# Antibody replacements against a NIL domain-containing protein

The surface covered by the binder comprised one face of a helix and the strands and loops beside it, mixing charged, polar and hydrophobic side chains. It belonged to a NIL domain-containing protein from unclassified Candidatus Omnitrophota. All structures and binding effects here were computed rather than measured.

Target sequence: MEKIMRLAIGLTFPGSLKDESVICYLCKKYNIDLIIIEASFSMSSGWAMLQVVGEEKEISRAFDYLISRGIKIQKMGEEPTQDK

Starting antibody Fv: VH: DVQLQESGPSLVKPSQTLSLTCSVTGDSDNDLHWSWIRKFPGNRLEYMGYVFGSTYTVYNPSLKSRISITRDTSKNQYYLDLNSVTTEDTATYYCANYGGEYWGQGTLVTVSA VL: DIVLTQSPATLSVTPGNSVSLSCRASQSVGESLHWYQQKSHESPRLLIKAADTRESGIPSRFSGSGSGTDFTLSINSVETEDFGMYFCQQRDDYPPTFGGGTKLEIK

The predicted pose of the binder on its target:
């Protein structure tokens, strides 16, 4: 049985505008659903608040990618979703 | 802010299982990747693996047959089990989040007869 | 596994001078190269993430550069508190791997 997770996360992008495209990349590469709750990007920094829904393994892979890019992930207090 | 602390035995005999606990406190998040890393004598660091969410794990292939990382969400704790240890497993063991922003203090485990 | 080769193994420096530490990867890691400092009896401390981005709270005298296979950590005007070990880490391909470290010591 695949475990479905639903979380709200904050992302901090201390890099350039290329970090904004990372959200689009996630949608293309991983089988996850994203909802942007809030986001703010400038030439030197950015942050986003997202809802993410998907299988635990897909979310793990997506977060590996984000972390490999130096993006900070903070959970906003959501519980894992169990698909029973 | 997140704090991590390793605990467990400092001495393990060869062929036994090394078992460590990482306790996570503060503004912790059960959905982050939580990792184990070890530092051998001579300053060589090795990434061991992580647990994500409730049960999803990814291990260093060099340890795959011997390693188990598990989690107890009710206690906000993560565990390392390393089976069939030898003296080559003597190292300082750290728990850390995958991004490397938070590390425990490290615990030295000596494997000796 | 991706091998990271750090050079030099030991670097002796007088405080106030500037230094550069090298990390070379056995294959391209893009920009997924991270730098840590570890002082005696302490845990590693993240300095630079994604090749060139300083972690919050890290002094501006630390900077990183490079992409692909060749990376540099620069310390401008070394302070006495900077002595210790420096490790690079890649997270481009699993498993993450670390370099062998550079020891920065007082001359």
């Amino acid at each position: 049985m695949e475990k479905i997770m639903r979380l709200a996360i904050g992302l901090t992008f201390p890099g350039s505008l290329k970090d904004e495209s990372v959200i689009c990349y996630l949608c293309k590469k991983y089988n996850i659903d994203l909802i942007i709750i809030e986001a703010s990007f400038s030439m030197s920094s950015g942050w986003a608040m997202l809802q993410v829904v998907g299988e635990e393994k897909e979310i793990s892979r997506a977060f590996d990618y984000l972390i490999s890019r130096g993006i900070k992930i903070q959970k906003m207090g959501e519980e894992p979703t169990q698909d029973k | 802010d997140v704090q991590l602390q390793e605990s467990g035995p400092s001495l393990v005999k060869p062929s036994q299982t090394l078992s460590l606990t990482c306790s996570v406190t503060g503004d912790s998040d059960n959905d982050l990747h939580w990792s184990w890393i070890r530092k051998f004598p001579g300053n060589r660091l090795e990434y061991m693996g992580y647990v994500f969410g409730s049960t999803y794990t990814v291990y260093n292939p060099s340890l795959k047959s011997r390693i188990s990382i598990t989690r107890d969400t009710s206690k906000n704790q993560y565990y390392l089990d390393l089976n069939s240890v030898t003296t080559e497993d003597t190292a300082t063991y750290y728990c850390a989040n995958y991004g490397g922003e938070y590390w425990g203090q490290g615990t030295l485990v000596t494997v000796s007869a | 596994d991706i091998v990271l080769t750090q050079s030099p193994a030991t670097l002796s420096v007088t405080p106030g001078n500037s230094v550069s530490l090298s990390c070379r990867a056995s294959q391209s890691v893009g920009e997924s190269l991270h730098w840590y400092q570890q002082k005696s009896h302490e845990s590693p401390r993240l300095l630079i993430k994604a090749a060139d981005t300083r972690e919050s709270g890290i002094p501006s005298r630390f900077s990183g550069s490079g992409s692909g296979t060749d990376f540099t950590l620069s310390i401008n005007s070394v302070e006495t508190e900077d002595f210790g070990m420096y490790f690079c880490q890649q997270r481009d391909d699993y498993p993450p791997t670390f370099g062998g470290g550079t020891k920065l010591e007082i001359k």

Numbering runs sequentially along each chain. Antibody residues are marked heavy or light, and all others are the target's.

## 1. Heavy Y56W

The Y to W mutant at heavy position 56, in CDR-H2, was predicted to bind less strongly than the starting design. Neither could be placed reliably on the target, so contacts could not explain the cost of the larger ring.

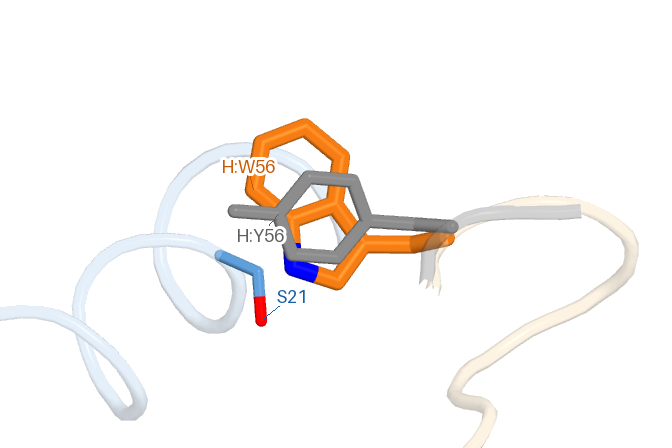
Overlay of heavy Y56W near target S21, with old side chains gray, new ones orange and target residues blue. Dashes in these pictures mark polar contacts in a single prediction; the description keeps to bonds found in a majority of the models.

## 2. Heavy F52Y and Y56S

In the models, F to Y at heavy position 52 with Y to S at heavy position 56 appeared to compromise binding. CDR-H2 gained a hydroxyl on one ring and lost another ring altogether, but the binding geometry remained uncertain.

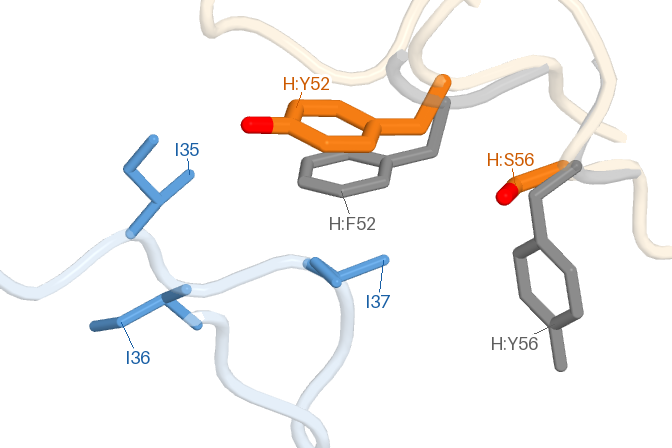
Overlay of heavy F52Y and Y56S near target I35, I36 and I37.

## 3. Heavy D29N and Y56R

With D to N at heavy position 29 (CDR-H1) and Y to R at heavy position 56, predicted binding was looser than the starting design's. Both made the antibody more positive, and no dependable interface emerged.

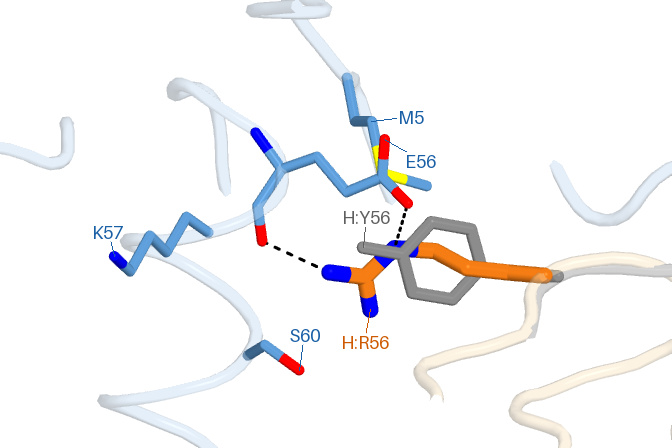
Overlay of heavy Y56R near target M5, E56, K57 and S60.

## 4. Heavy D31W and G99L

After D to W at heavy position 31 (CDR-H1) and G to L at heavy position 99 (CDR-H3), modelled binding was worse than at the start. The added hydrophobic bulk left the placement unresolved, and the cause with it.

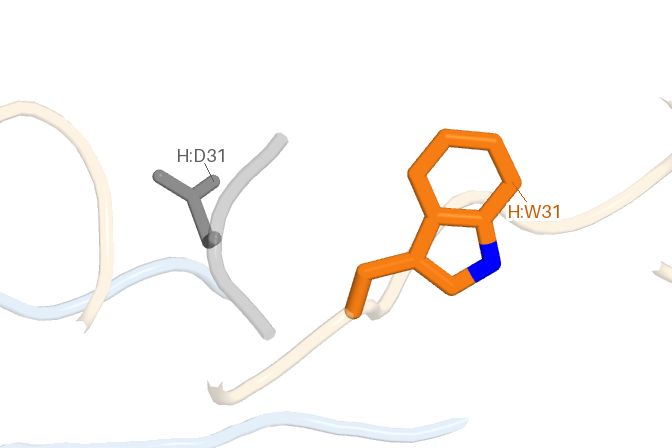
Overlay of heavy D31W, with no target residue close enough to draw.

## 5. Heavy G53D and light E31I

With G to D at heavy position 53 (CDR-H2) and E to I at light position 31 (CDR-L1), computed affinity roughly matched the start. One loop gained an acid and another lost one, without yielding trustworthy contacts. The starting design remained the best design so far.

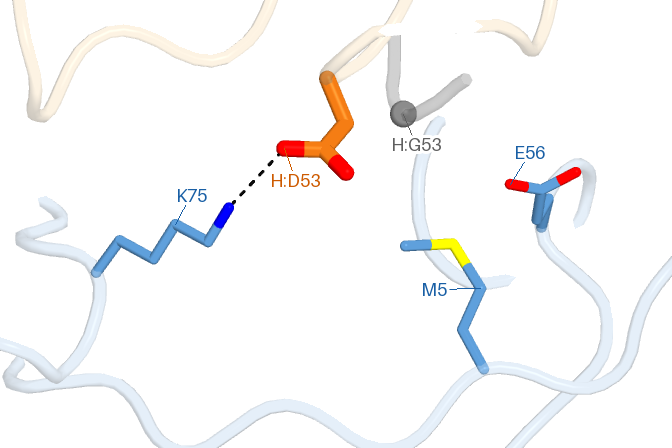
Heavy G53D near target M5, E56 and K75.

## 6. Heavy D31I and V58E

D to I at heavy position 31 with V to E at heavy position 58 (CDR-H2) strengthened the predicted interaction. The antibody now had a credible placement, with heavy E58 forming a salt bridge to R61 on the target helix. Heavy I31 made no lasting contact. The charge pair plausibly anchored the complex, though neither replacement was tested alone. Both were carried forward.

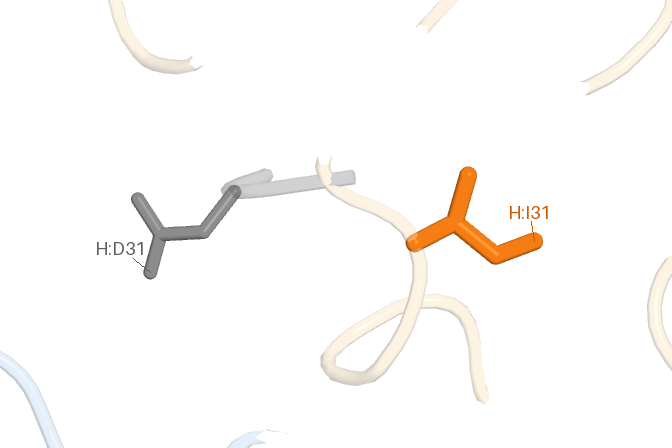
Overlay of heavy D31I, with no target residue close enough to draw.

## 7. Heavy G99A

The G to A mutant at heavy position 99 was predicted to bind more strongly than the best design so far. Glycine had only grazed I67, whereas alanine rested against it, and heavy E101 gained a salt bridge to K72. The methyl group probably filled a small hydrophobic gap. Alanine was kept.

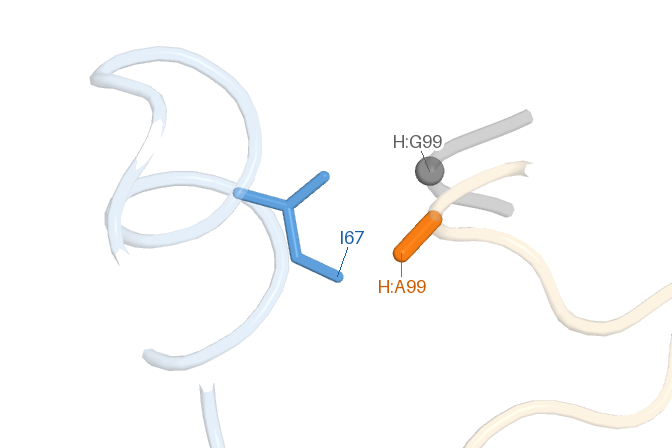
Heavy G99A beside target I67.

## 8. Heavy G53D and light Y94G

G to D at heavy position 53 with Y to G at light position 94 (CDR-L3) appeared to reduce modelled binding. Heavy G53 had brushed M5 and E56; aspartate lay against M5 and formed a salt bridge with K75. However, heavy S54 lost its hydrogen bonding to E56, heavy L32 left I73, and light position 94 lost its faint contact with D64. The new charge pair apparently did not repay these losses.

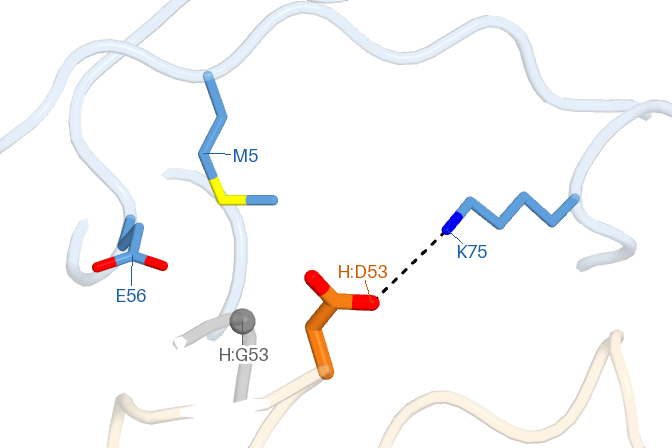
Heavy G53D beside target M5, E56 and K75.

## 9. Heavy F52I and Y56Q

With F to I at heavy position 52 and Y to Q at heavy position 56, predicted binding was far looser than in the best design so far. Heavy F52 had nestled among M5, E56, I59, S60 and F63. Heavy Y56 had lain across K57 and S60, hydrogen bonding to R61 and, through backbone, to E56. Without these rings the antibody could no longer be placed reliably.

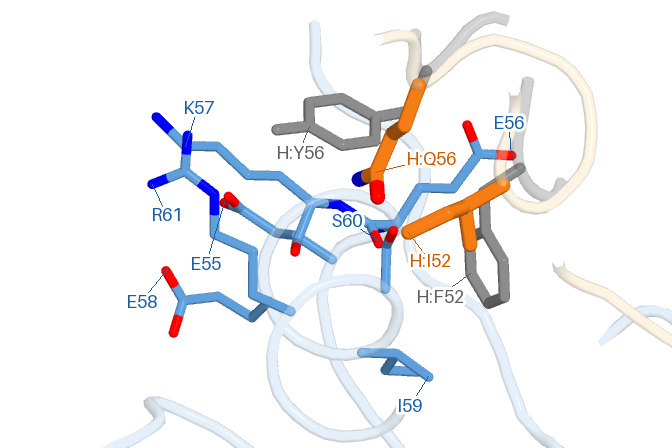
Overlay of heavy F52I and Y56Q along target E55 to R61.

## 10. Heavy Y56D and light Y94E

After Y to D at heavy position 56 and Y to E at light position 94, modelled binding was much worse, and the geometry became uncertain. Although K57 and R61 were nearby, aspartate probably could not replace the tyrosine's broad contact. The light replacement also put an acid where tyrosine had skimmed acidic D64.

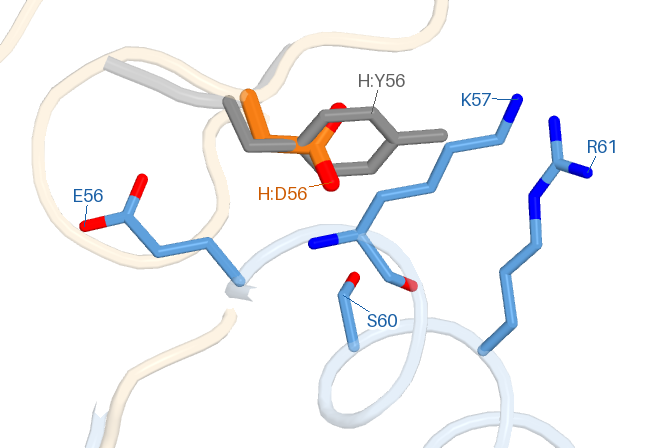
Overlay of heavy Y56D near target E56, K57, S60 and R61.

## 11. Heavy H33M and G53L

With H to M at heavy position 33 (CDR-H1) and G to L at heavy position 53, computed affinity improved over the best design so far. Methionine gave up histidine's hydrogen bonding to S60 and only lightly touched S60, F63 and I67. Leucine reached L7 on a target strand. Heavy N30 gained a backbone hydrogen bond with K75 and heavy Y50 settled against S60, while heavy F52 left M5 and heavy S54 lost its bonding to E56.

Hydrophobic contact and backbone pairing may have outweighed the losses, though credit could not be divided. Both replacements were retained.

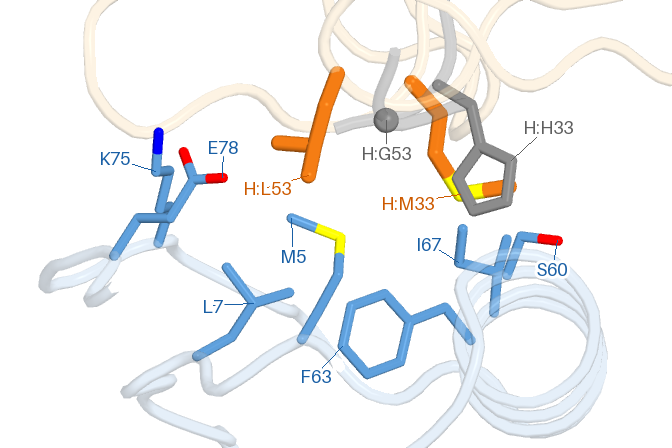
Heavy H33M and G53L among target M5, L7, S60, F63, I67 and K75.

## 12. Heavy F52H

F to H at heavy position 52 sharply weakened the predicted interaction. Phenylalanine had sat among L7, E56, I59, S60 and F63; with histidine, no dependable placement remained. A smaller, polar ring probably suited this largely hydrophobic patch poorly.

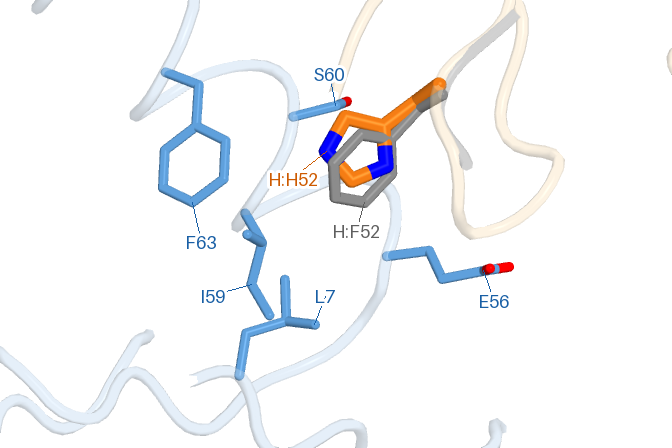
Overlay of heavy F52H near target L7, E56, I59, S60 and F63.

## 13. Light D52Q

The D to Q mutant at light position 52, in CDR-L2, was predicted to bind about as strongly as the best design so far. Both side chains merely brushed S16, suggesting that charge mattered little at this edge. The replacement was not kept.

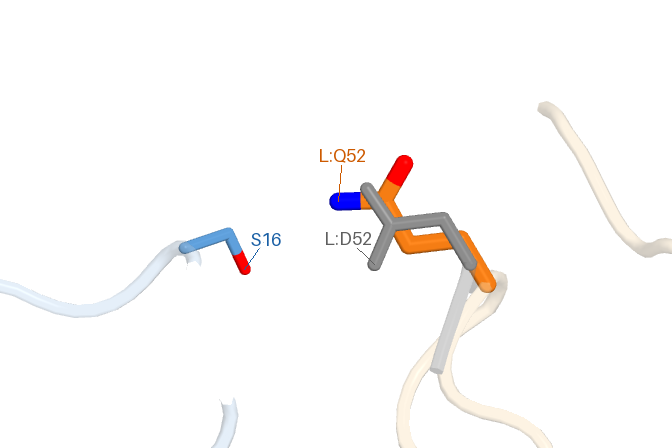
Light D52Q beside target S16.

## 14. Heavy L32D and M33W

L to D at heavy position 32 with M to W at heavy position 33, both in CDR-H1, appeared to compromise modelled binding severely. Aspartate lost leucine's contact with F63 and K75. Tryptophan touched more than methionine had, pressing against S60, F63, D64 and I67 and hydrogen bonding to S60.

The antibody shifted, however: heavy I31 met K75, but heavy N30 let go of Q74 and K75, and heavy Y50 left S60. Either the charge near F63 or the added bulk could have been responsible.

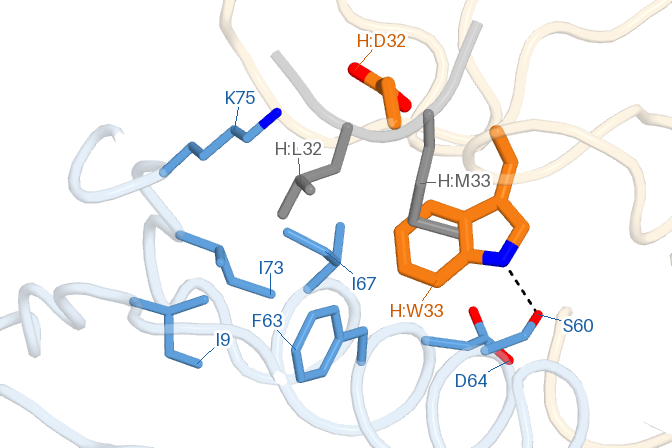
Heavy L32D and M33W among target S60, F63, D64, I67 and K75.

## 15. Heavy Y56K

With Y to K at heavy position 56, predicted binding was far looser than in the best design so far, and the placement became unreliable. Tyrosine had covered E56, K57 and S60. Lysine lacked its flat ring and may also have been repelled by K57 and R61.

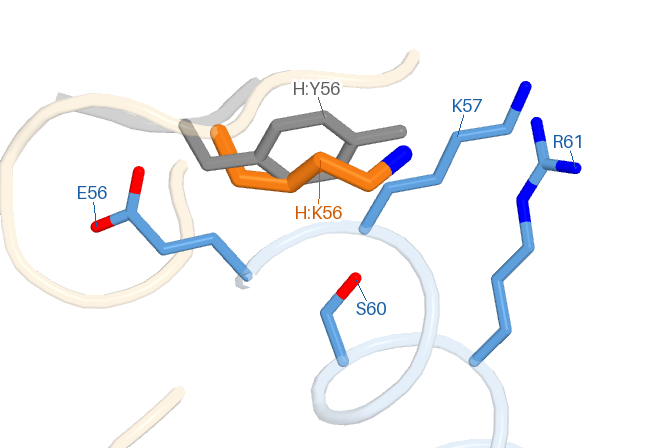
Overlay of heavy Y56K near target E56, K57, S60 and R61.

## 16. Heavy N30V and light D52E

After N to V at heavy position 30 (CDR-H1) and D to E at light position 52, modelled binding was on par with the best design so far. Valine lost asparagine's contact with Q74 but preserved the backbone hydrogen bond to K75, which probably mattered more. Light E52 still only grazed S16. Neither was kept.

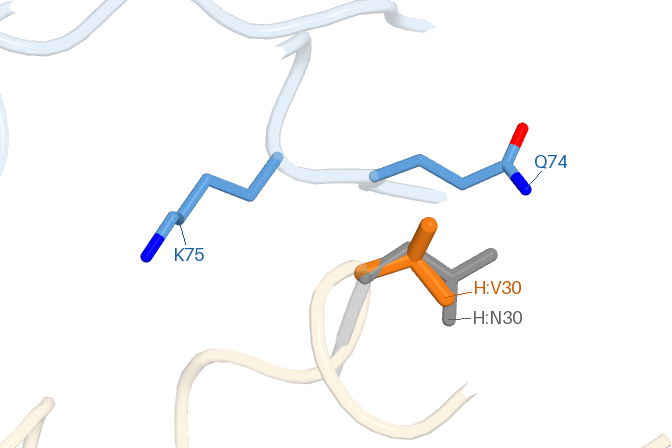
Heavy N30V beside target Q74 and K75.

## What the target favored

The best design overall was mutant 11, carrying heavy D31I, H33M, G53L, V58E and G99A. It had a confidently modelled interface and far better predicted binding than the start.

Final design: VH: DVQLQESGPSLVKPSQTLSLTCSVTGDSDNILMWSWIRKFPGNRLEYMGYVFLSTYTEYNPSLKSRISITRDTSKNQYYLDLNSVTTEDTATYYCANYAGEYWGQGTLVTVSA VL: DIVLTQSPATLSVTPGNSVSLSCRASQSVGESLHWYQQKSHESPRLLIKAADTRESGIPSRFSGSGSGTDFTLSINSVETEDFGMYFCQQRDDYPPTFGGGTKLEIK

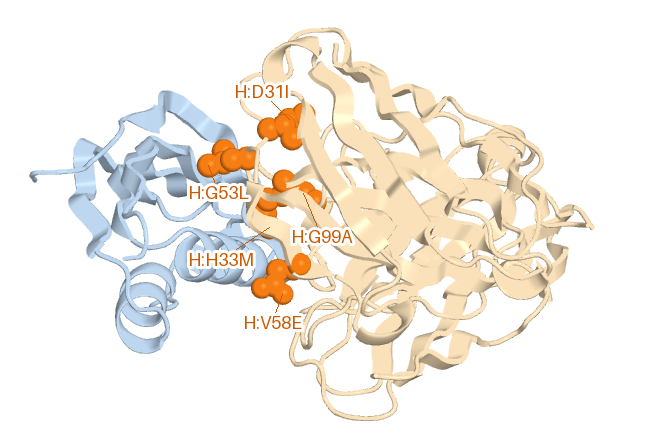
The final complex, with the target pale blue, the antibody pale orange and side chains differing from the start as orange spheres.

The predictions favored hydrophobic side chains between the target's helix and strands: phenylalanine at heavy 52 against L7, I59 and F63, and leucines at heavy 53 and 32 against L7 and F63 respectively. Along the helix, they favored tyrosine at heavy 56, an acid at heavy 58 facing R61, and a small alanine at heavy 99 against I67. Heavy Y50 and Y98 hydrogen bonded to S60 and D64 respectively, and the heavy 30 backbone paired with K75.

The unchanged light chain covered the helix end and nearby loops, with light S32 and H34 bonding to the S68 backbone and light R91 resting on I67 and S68. Light 52 tolerated both replacements tried.

The predictions argued against replacing heavy F52 or Y56, since every such mutant fared worse, and against combining an acid at heavy 32 with a bulky ring at heavy 33. New contacts were no guarantee of better predicted binding when established ones were lost around them.